Point mutations in a minibinder against a Chromadorea SCP domain-containing protein

Target, an SCP domain-containing protein from Chromadorea, or possibly one domain of it: MTVQPHANGHHPFALQFLDANNSYRRKHSVPELQLSLELCTLATEWACFLASQRYLKYKETPDLGENITFFPKSLTAKEVCDYWYKESKVYEYNTPGWQPGTNYFTQVIWKDTKEIGIGTAPLPLVFHKHPKTNDTIPNPLNGYKVVVAFYSPPGNNNHAGQFAANVIPPLKELTSNQGLFNK

Starting binder, 67 residues: DERKEREKRRIKREYLREQRRIRDAMLAAREELGDTEEMFEIDYEAFQDMQENRHQFRKRMAAVDEE

Predicted starting complex, target first:
């Protein structure tokens, strides 16, 4: 098994993301993920494609959980994971199911997901001509990267009971007075 | 079960067609942009629409499985 610095599961970014993701999973009493070299390869290839197209879209095949976002290049793996996890603040455990603005979070902590692969790619620099002045101006996504996380088995399964079984409340939050201030 | 598989393939084709429609609309809007901040918001909105469409696709697939 061979790992390369910027494409494989032993890349510092991927290991740091795995650690951050598993820290959240432990808070939610769900098993840790294992890093998959195959999924990291797929995630890096997809990130490179998206960076070249400068728009986001799901890979679709194979059937995977897919968390995909543009971030400033400076964001650390922990900061990326924190960004996806922050949706936990608006998820309502008492009405389990898909809820708008929560699907990044529910995939991060999806109980039955076992493996993750993560990959990144910087966006190439692109410049435009200003329509009035003809000045060269930078594209607003210069300085960004694509971050792709693939999860297997996929989370966010809409079969009956799946969200309730897989999106578990965090341990400390179960003992707090959250009911008074969650709304 | 062959009936369910044909229905799932139809649902998947419709899903992918809508994903392409959203992408094409976003790319057309990009060509009209003169303001870089507005372009970023249009890209973000397009991906949110793709996420909603993917949710509806998965909901339809689950419904076929549970028939």
């Amino acid at each position: 098994m061979t790992v390369q610095p910027h494409a494989n599961g032993h890349h510092p970014f991927a290991l740091q993301f795995l650690d951050a993701n598993n820290s959240y999973r432990r808070k939610h009493s769900v098993p840790e993920l294992q890093l998959s070299l195959e999924l990291c390869t797929l995630a890096t290839e997809w990130a490179c494609f998206l960076a070249s197209q400068r728009y986001l879209k799901y890979k679709e095949t194979p059937d995977l959980g897919e968390n995909i976002t543009f971030f400033p290049k400076s964001l650390t793996a922990k900061e990326v994971c924190d960004y996806w996890y922050k949706e936990s603040k608006v998820y309502e455990y008492n009405t389990p199911g898909w809820q708008p603005g929560t699907n990044y979070f529910t995939q991060v902590i999806w109980k039955d997901t076992k493996e993750i692969g993560i990959g990144t790619a910087p966006l190439p620099l692109v410049f435009h001509k200003h329509p009035k002045t003809n000045d060269t101006i930078p594209n607003p996504l210069n300085g960004y990267k694509v971050v792709v996380a693939f999860y297997s088995p996929p989370g966010n399964n809409n079969h009956a009971g799946q969200f309730a079984a897989n999106v578990i409340p965090p341990l400390k939050e179960l003992t707090s007075n959250q009911g008074l201030f969650n709304k | 079960d062959e009936r369910k598989e044909r229905e799932k393939r139809r649902i998947k084709r419709e899903y992918l067609r809508e994903q392409r429609r959203i992408r094409d609309a976003m790319l057309a809007a990009r060509e009209e942009l003169g303001d870089t901040e507005e372009m970023f918001e249009i890209d973000y909105e397009a991906f949110q629409d793709m996420q909603e469409n993917r949710h509806q696709f998965r909901k339809r697939m689950a419904a076929v499985d549970e028939e």

The site was mostly loops, including the target's stretch from Arg54 to Glu60 and its surfaces around Trp98, Pro140 and His159. The binder lay across it with two helices joined by a loop. None of these binders was made or assayed; all structures and effects on binding were computed. Each mutation was made in the reference, the best design up to that point, and compared with it.

Mutant 1. Against the starting design, glutamine 19 to isoleucine was predicted to give a poorer binder. In the binder's first helix, Gln19 had grazed the target's Tyr58 and Glu60, whereas isoleucine grazed only Glu60. Binder Arg23 also lost contact with target Tyr55, which may have outweighed a new hydrogen bond from the binder's Asp35 backbone to target His128.

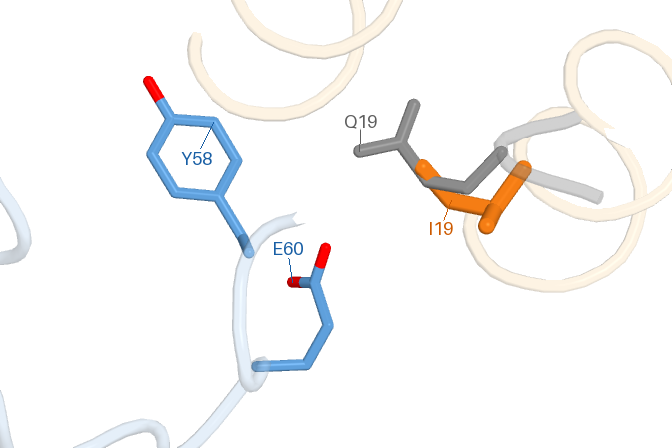
Glutamine 19 to isoleucine near target Tyr58 and Glu60, with the old side chain gray, the new one orange and target residues blue. Dashes in these pictures mark polar contacts in a single prediction; the discussion ignores those that don't recur across predictions.

Mutant 2. The computed outcome of tyrosine 44 to methionine was an improvement in target engagement. Tyr44, in the second helix, had no steady partner, while methionine lightly touched target Phe70. A flexible nonpolar chain may have suited that aromatic surface better, though the contact was slim evidence. This mutant became the reference.

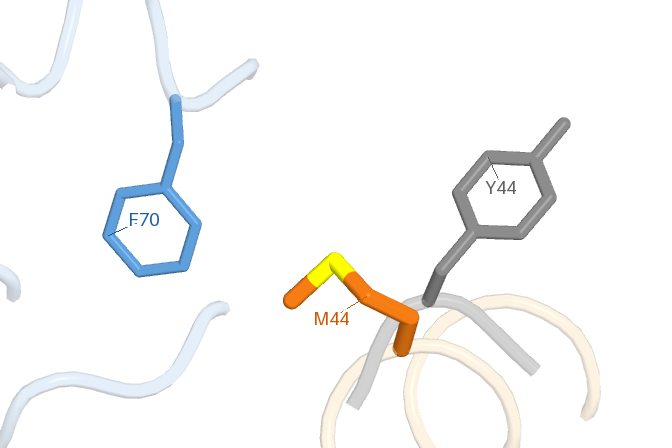
Tyrosine 44 to methionine, with target Phe70.

Mutant 3. With aspartate 65 changed to glutamate, predicted binding was far weaker than in the reference. Near the end of the second helix, Asp65 had rested against target His159 and hydrogen-bonded to it. The longer glutamate kept the contact but lost the bond, a possible cause of the drop.

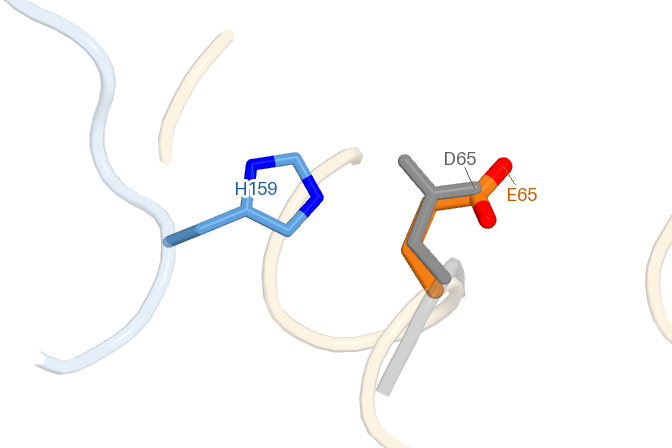
Aspartate 65 to glutamate, with target His159.

Mutant 4. Histidine 55 to tyrosine was predicted to leave the binder poorer. The larger ring kept this second-helix position's contact with target Trp98 and also reached Asn158, while the binder's Asp35 backbone gained a hydrogen bond to target His128. These added contacts did not explain the loss.

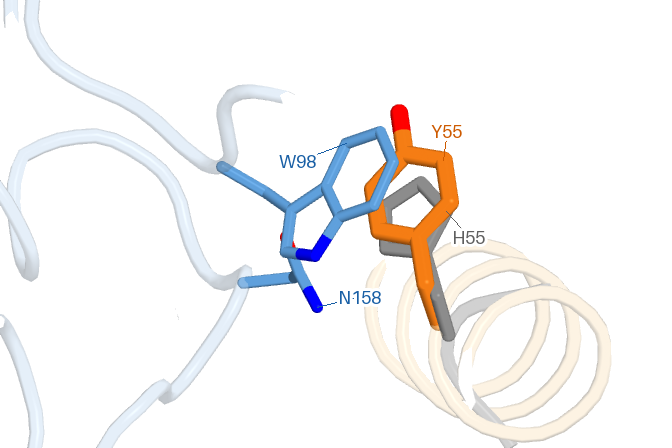
Histidine 55 to tyrosine, with target Trp98 and Asn158.

Mutant 5. The modelled outcome of glutamine 51 to tryptophan was a large loss. From the middle of the second helix, Gln51 had lain against target Tyr58 and hydrogen-bonded to Tyr104. With tryptophan, the binder could not be placed reliably. The bulky ring probably fitted badly where a slim amide had served.

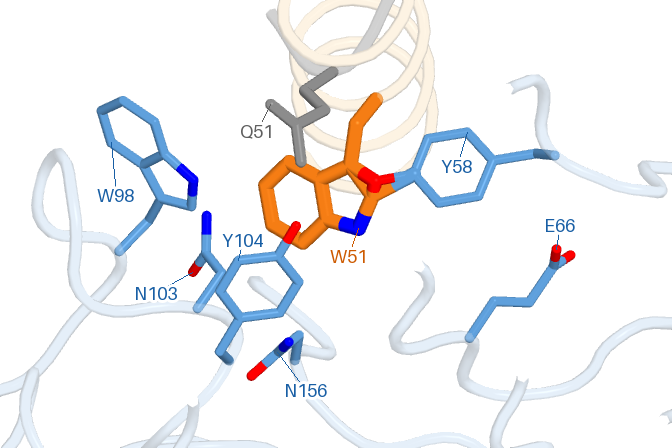
Glutamine 51 to tryptophan, with target residues including Tyr58, Trp98 and Tyr104.

Mutant 6. In the aspartate 35 to proline mutant, predicted binding was about as strong as in the reference. This loop aspartate had hydrogen-bonded to target His128 and Asn139; proline instead leaned on His128 and Ile137. Binder Arg30 also lost its bond to the target's Gln53 backbone. Nonpolar contact may have offset the polar losses, and the reference was kept.

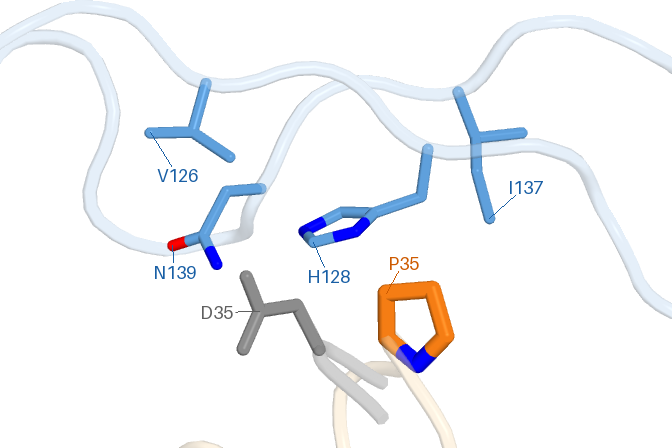
Aspartate 35 to proline, with target His128, Ile137 and Asn139.

Mutant 7. Tyrosine 15 to phenylalanine was predicted to make a far poorer binder. Tyr15, in the first helix, had touched target Glu60 and hydrogen-bonded to it. Removing only the hydroxyl left the binding position uncertain, suggesting that this acid needed a hydrogen-bond donor as well as a ring beside it.

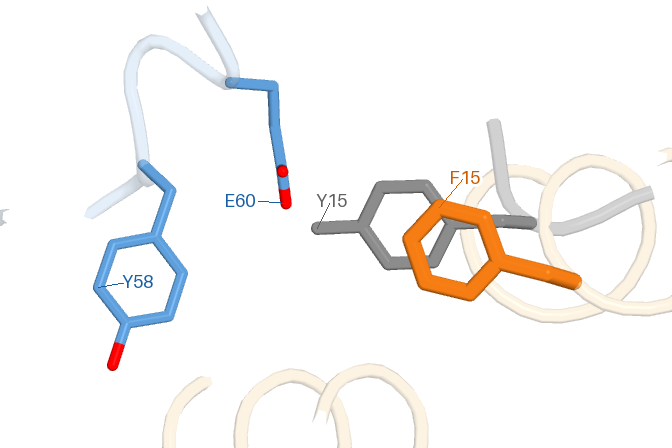
Tyrosine 15 to phenylalanine, with target Tyr58 and Glu60.

Mutant 8. For glutamate 52 to proline, the computed result was a large loss of engagement. Glu52 had only brushed target Trp98, yet the mutant had no dependable modelled arrangement. Proline lacks the backbone NH that helices use, so it probably distorted the second helix beside Gln51 and Arg54.

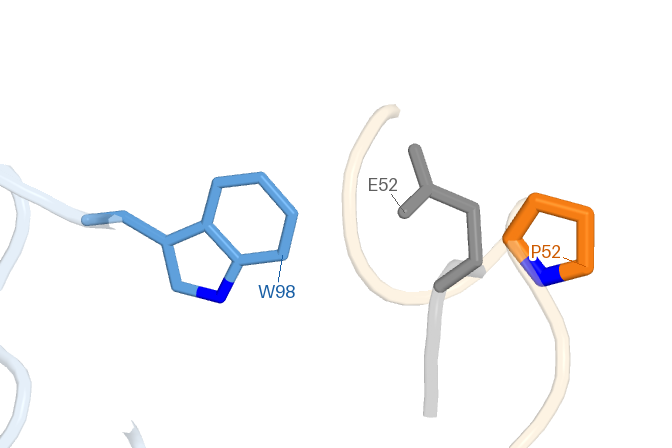
Glutamate 52 to proline, laid onto the earlier design's pose, with target Trp98.

Mutant 9. With arginine 54 changed to alanine, binding was predicted to be much weaker. From the second helix, Arg54 had formed salt bridges with target Glu60 and Glu66, hydrogen-bonded to the Leu64 backbone and lain along Tyr58. Alanine kept only the Tyr58 contact. Binder Leu16 also left target Glu60, although Gln19 gained a hydrogen bond to it. The acidic patch appeared to need a long, positive partner.

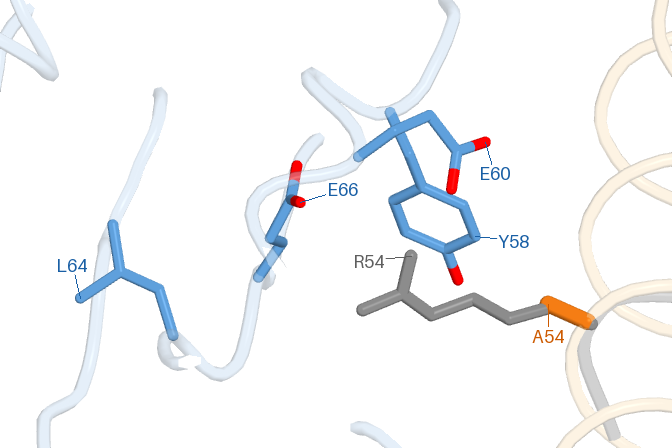
Arginine 54 to alanine, with target Tyr58, Glu60, Leu64 and Glu66.

Mutant 10. Against the reference, leucine 16 to valine was predicted to give a poorer binder. Leu16 had reached from the first helix to target Glu60, but valine made no lasting contact. It was probably too short, and its branching near the backbone is also less suited to helices.

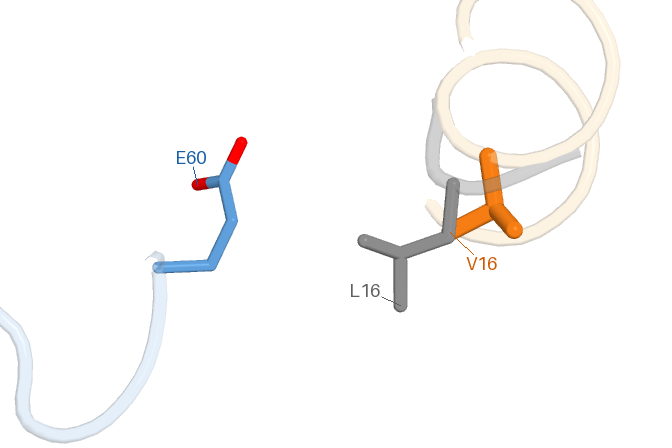
Leucine 16 to valine, with target Glu60.

Mutant 11. The predicted outcome of phenylalanine 47 to tyrosine was a large loss. Phe47, in the second helix, had nestled against target Leu56, Lys57 and Tyr58. With a hydroxyl added, no trustworthy complex emerged, perhaps because this niche offered neither room nor a partner for a polar group.

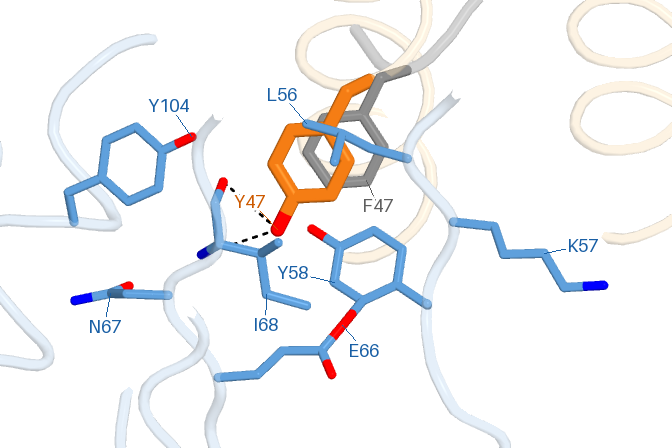
Phenylalanine 47 to tyrosine, with target residues including Leu56, Lys57 and Tyr58.

Mutant 12. In the glutamine 19 to alanine mutant, computed binding was far weaker than in the reference. The light contacts with target Tyr58 and Glu60 vanished. Binder Leu16 and Arg23 also came away from the target, though binder Gln51 gained a hydrogen bond to Tyr58. Together with the isoleucine result, this suggested that a long polar chain here helped seat the first helix.

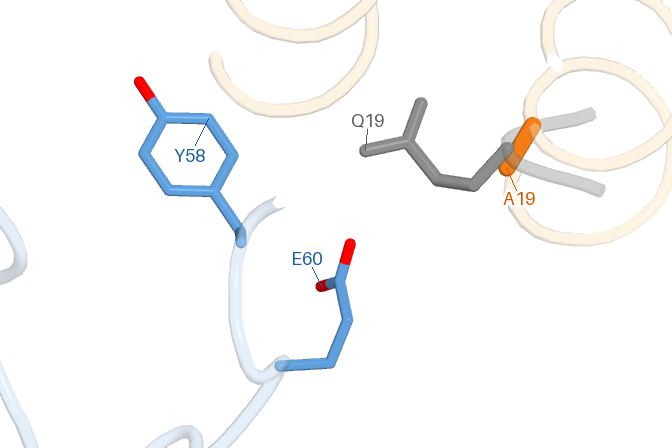
Glutamine 19 to alanine, with target Tyr58 and Glu60.

Mutant 13. Phenylalanine 47 to glutamine was predicted to leave the binder much poorer. Without the ring against target Leu56, Lys57 and Tyr58, its placement was again unresolved. Both replacements had added polarity, pointing to a preference for a wholly nonpolar side chain.

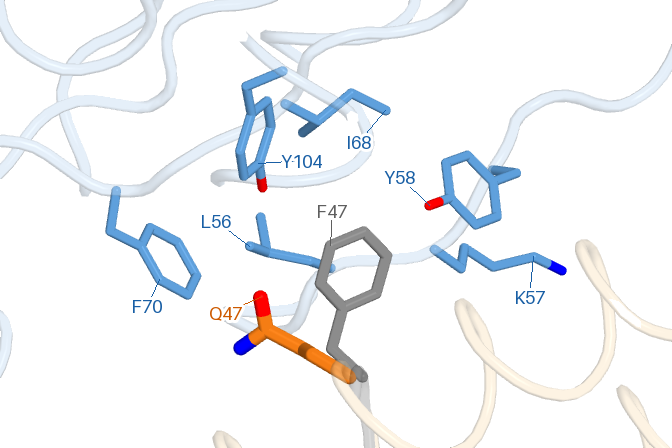
Phenylalanine 47 to glutamine, laid onto the earlier design's pose, with target residues including Leu56, Lys57 and Tyr58.

Mutant 14. The modelled outcome of arginine 23 to glutamate was an improvement. In the first helix, Arg23 had touched target Tyr55 but put a positive charge near Lys57. Glutamate contacted both, forming a hydrogen bond with Tyr55 and a salt bridge with Lys57, and binder Gln19 gained a hydrogen bond to target Glu60. Turning repulsion into attraction was the likely benefit. This became the reference, with Met44 retained.

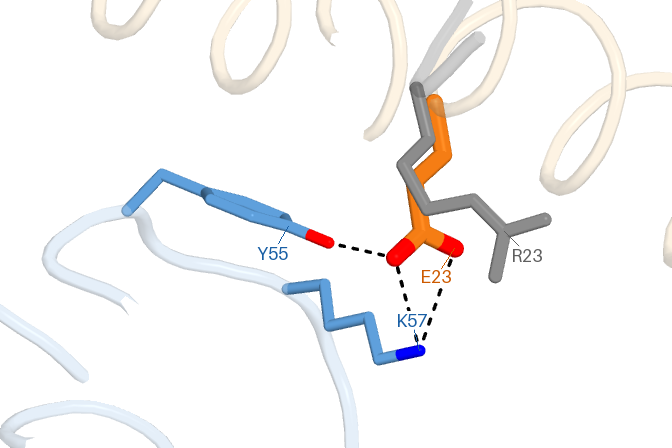
Arginine 23 to glutamate, with target Tyr55 and Lys57.

Mutant 15. When aspartate 65 to glutamate was repeated in the new reference, predicted binding was about unchanged. This time glutamate kept the hydrogen bond to target His159. Binder His55 gained a bond to target Asn158, while binder Arg30 lost one to the target's Arg54 backbone. The contrast with mutant 3 suggested that bonding to His159 mattered more than chain length. Asp65 was kept.

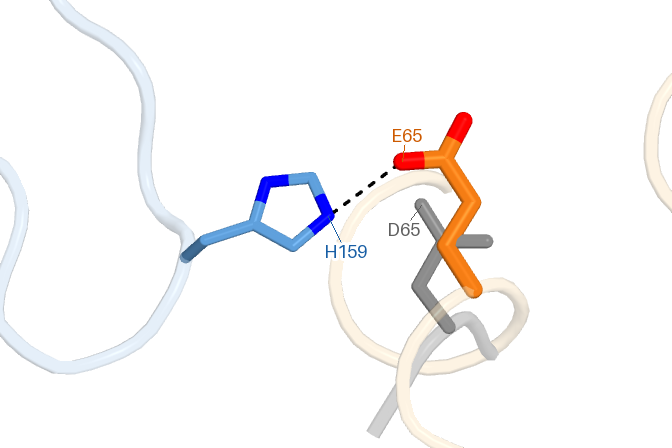
Aspartate 65 to glutamate, with target His159.

Mutant 16. Methionine 50 to tyrosine was predicted to give a far poorer binder. Met50, in the second helix, had rested on target Lys57, and tyrosine added contact with Tyr58. However, binder Arg30 lost its hydrogen bonds to the target backbone at Gln53 and Arg54. The stiff ring may have displaced the neighboring helix.

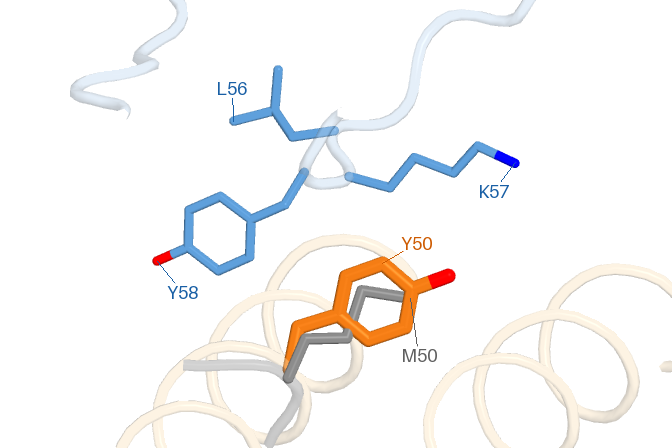
Methionine 50 to tyrosine, with target Leu56, Lys57 and Tyr58.

Mutant 17. For aspartate 43 to serine, the computed outcome was improved engagement. Asp43, in the second helix, had pressed against target Tyr55, which serine only skimmed. Meanwhile, binder Phe40 gained contact with target Phe70, and binder Met44 with target Leu56. The small, neutral side chain may have let these nonpolar neighbors settle closer. The mutation was kept.

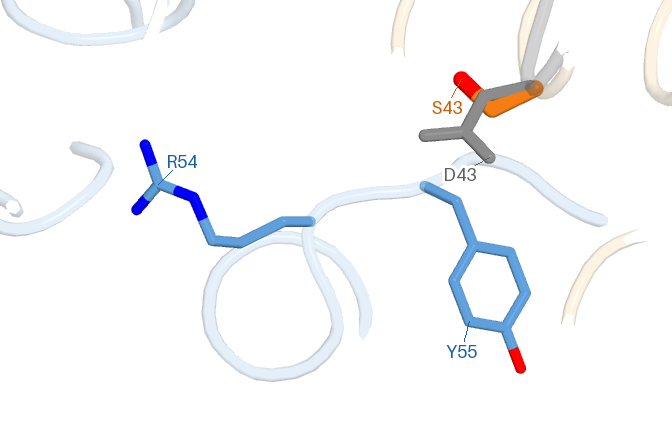
Aspartate 43 to serine, with target Arg54 and Tyr55.

The best design overall was mutant 17, combining tyrosine 44 to methionine, arginine 23 to glutamate and aspartate 43 to serine. It was predicted to bind far better than the start, with a confidently modelled interface.

Final binder: DERKEREKRRIKREYLREQRRIEDAMLAAREELGDTEEMFEISMEAFQDMQENRHQFRKRMAAVDEE

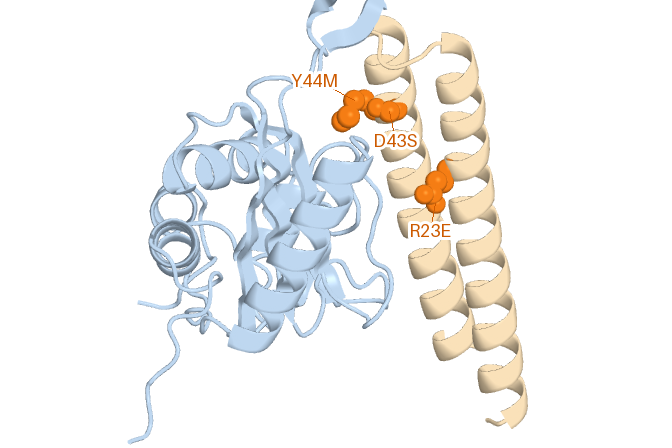
The whole final complex, with the target pale blue, the binder pale orange and side chains that differ from the start as orange spheres.

The predictions favored a binder that matched the charges along the target's Tyr55 to Glu66 stretch. Target Glu60 and Glu66 were best met by a long positive chain at binder position 54, with Glu60 also served by the Tyr15 hydroxyl, the Gln19 amide and the reach of Leu16. Target Lys57 favored an acid at binder position 23. The nonpolar contacts called for phenylalanine at 47 against target Leu56 to Tyr58, flexible methionines at 44 and 50, and a small neutral residue at 43. Farther along, the models favored binder Gln51 bonded to target Tyr104, and an acid at 65 able to bond to target His159.

They disfavored larger aromatics at binder positions 50, 51 and 55, polar groups at 47, a positive charge beside target Lys57, and trimming the side chains around target Glu60. Proline was tolerated at loop position 35 but not at 52, within the second helix.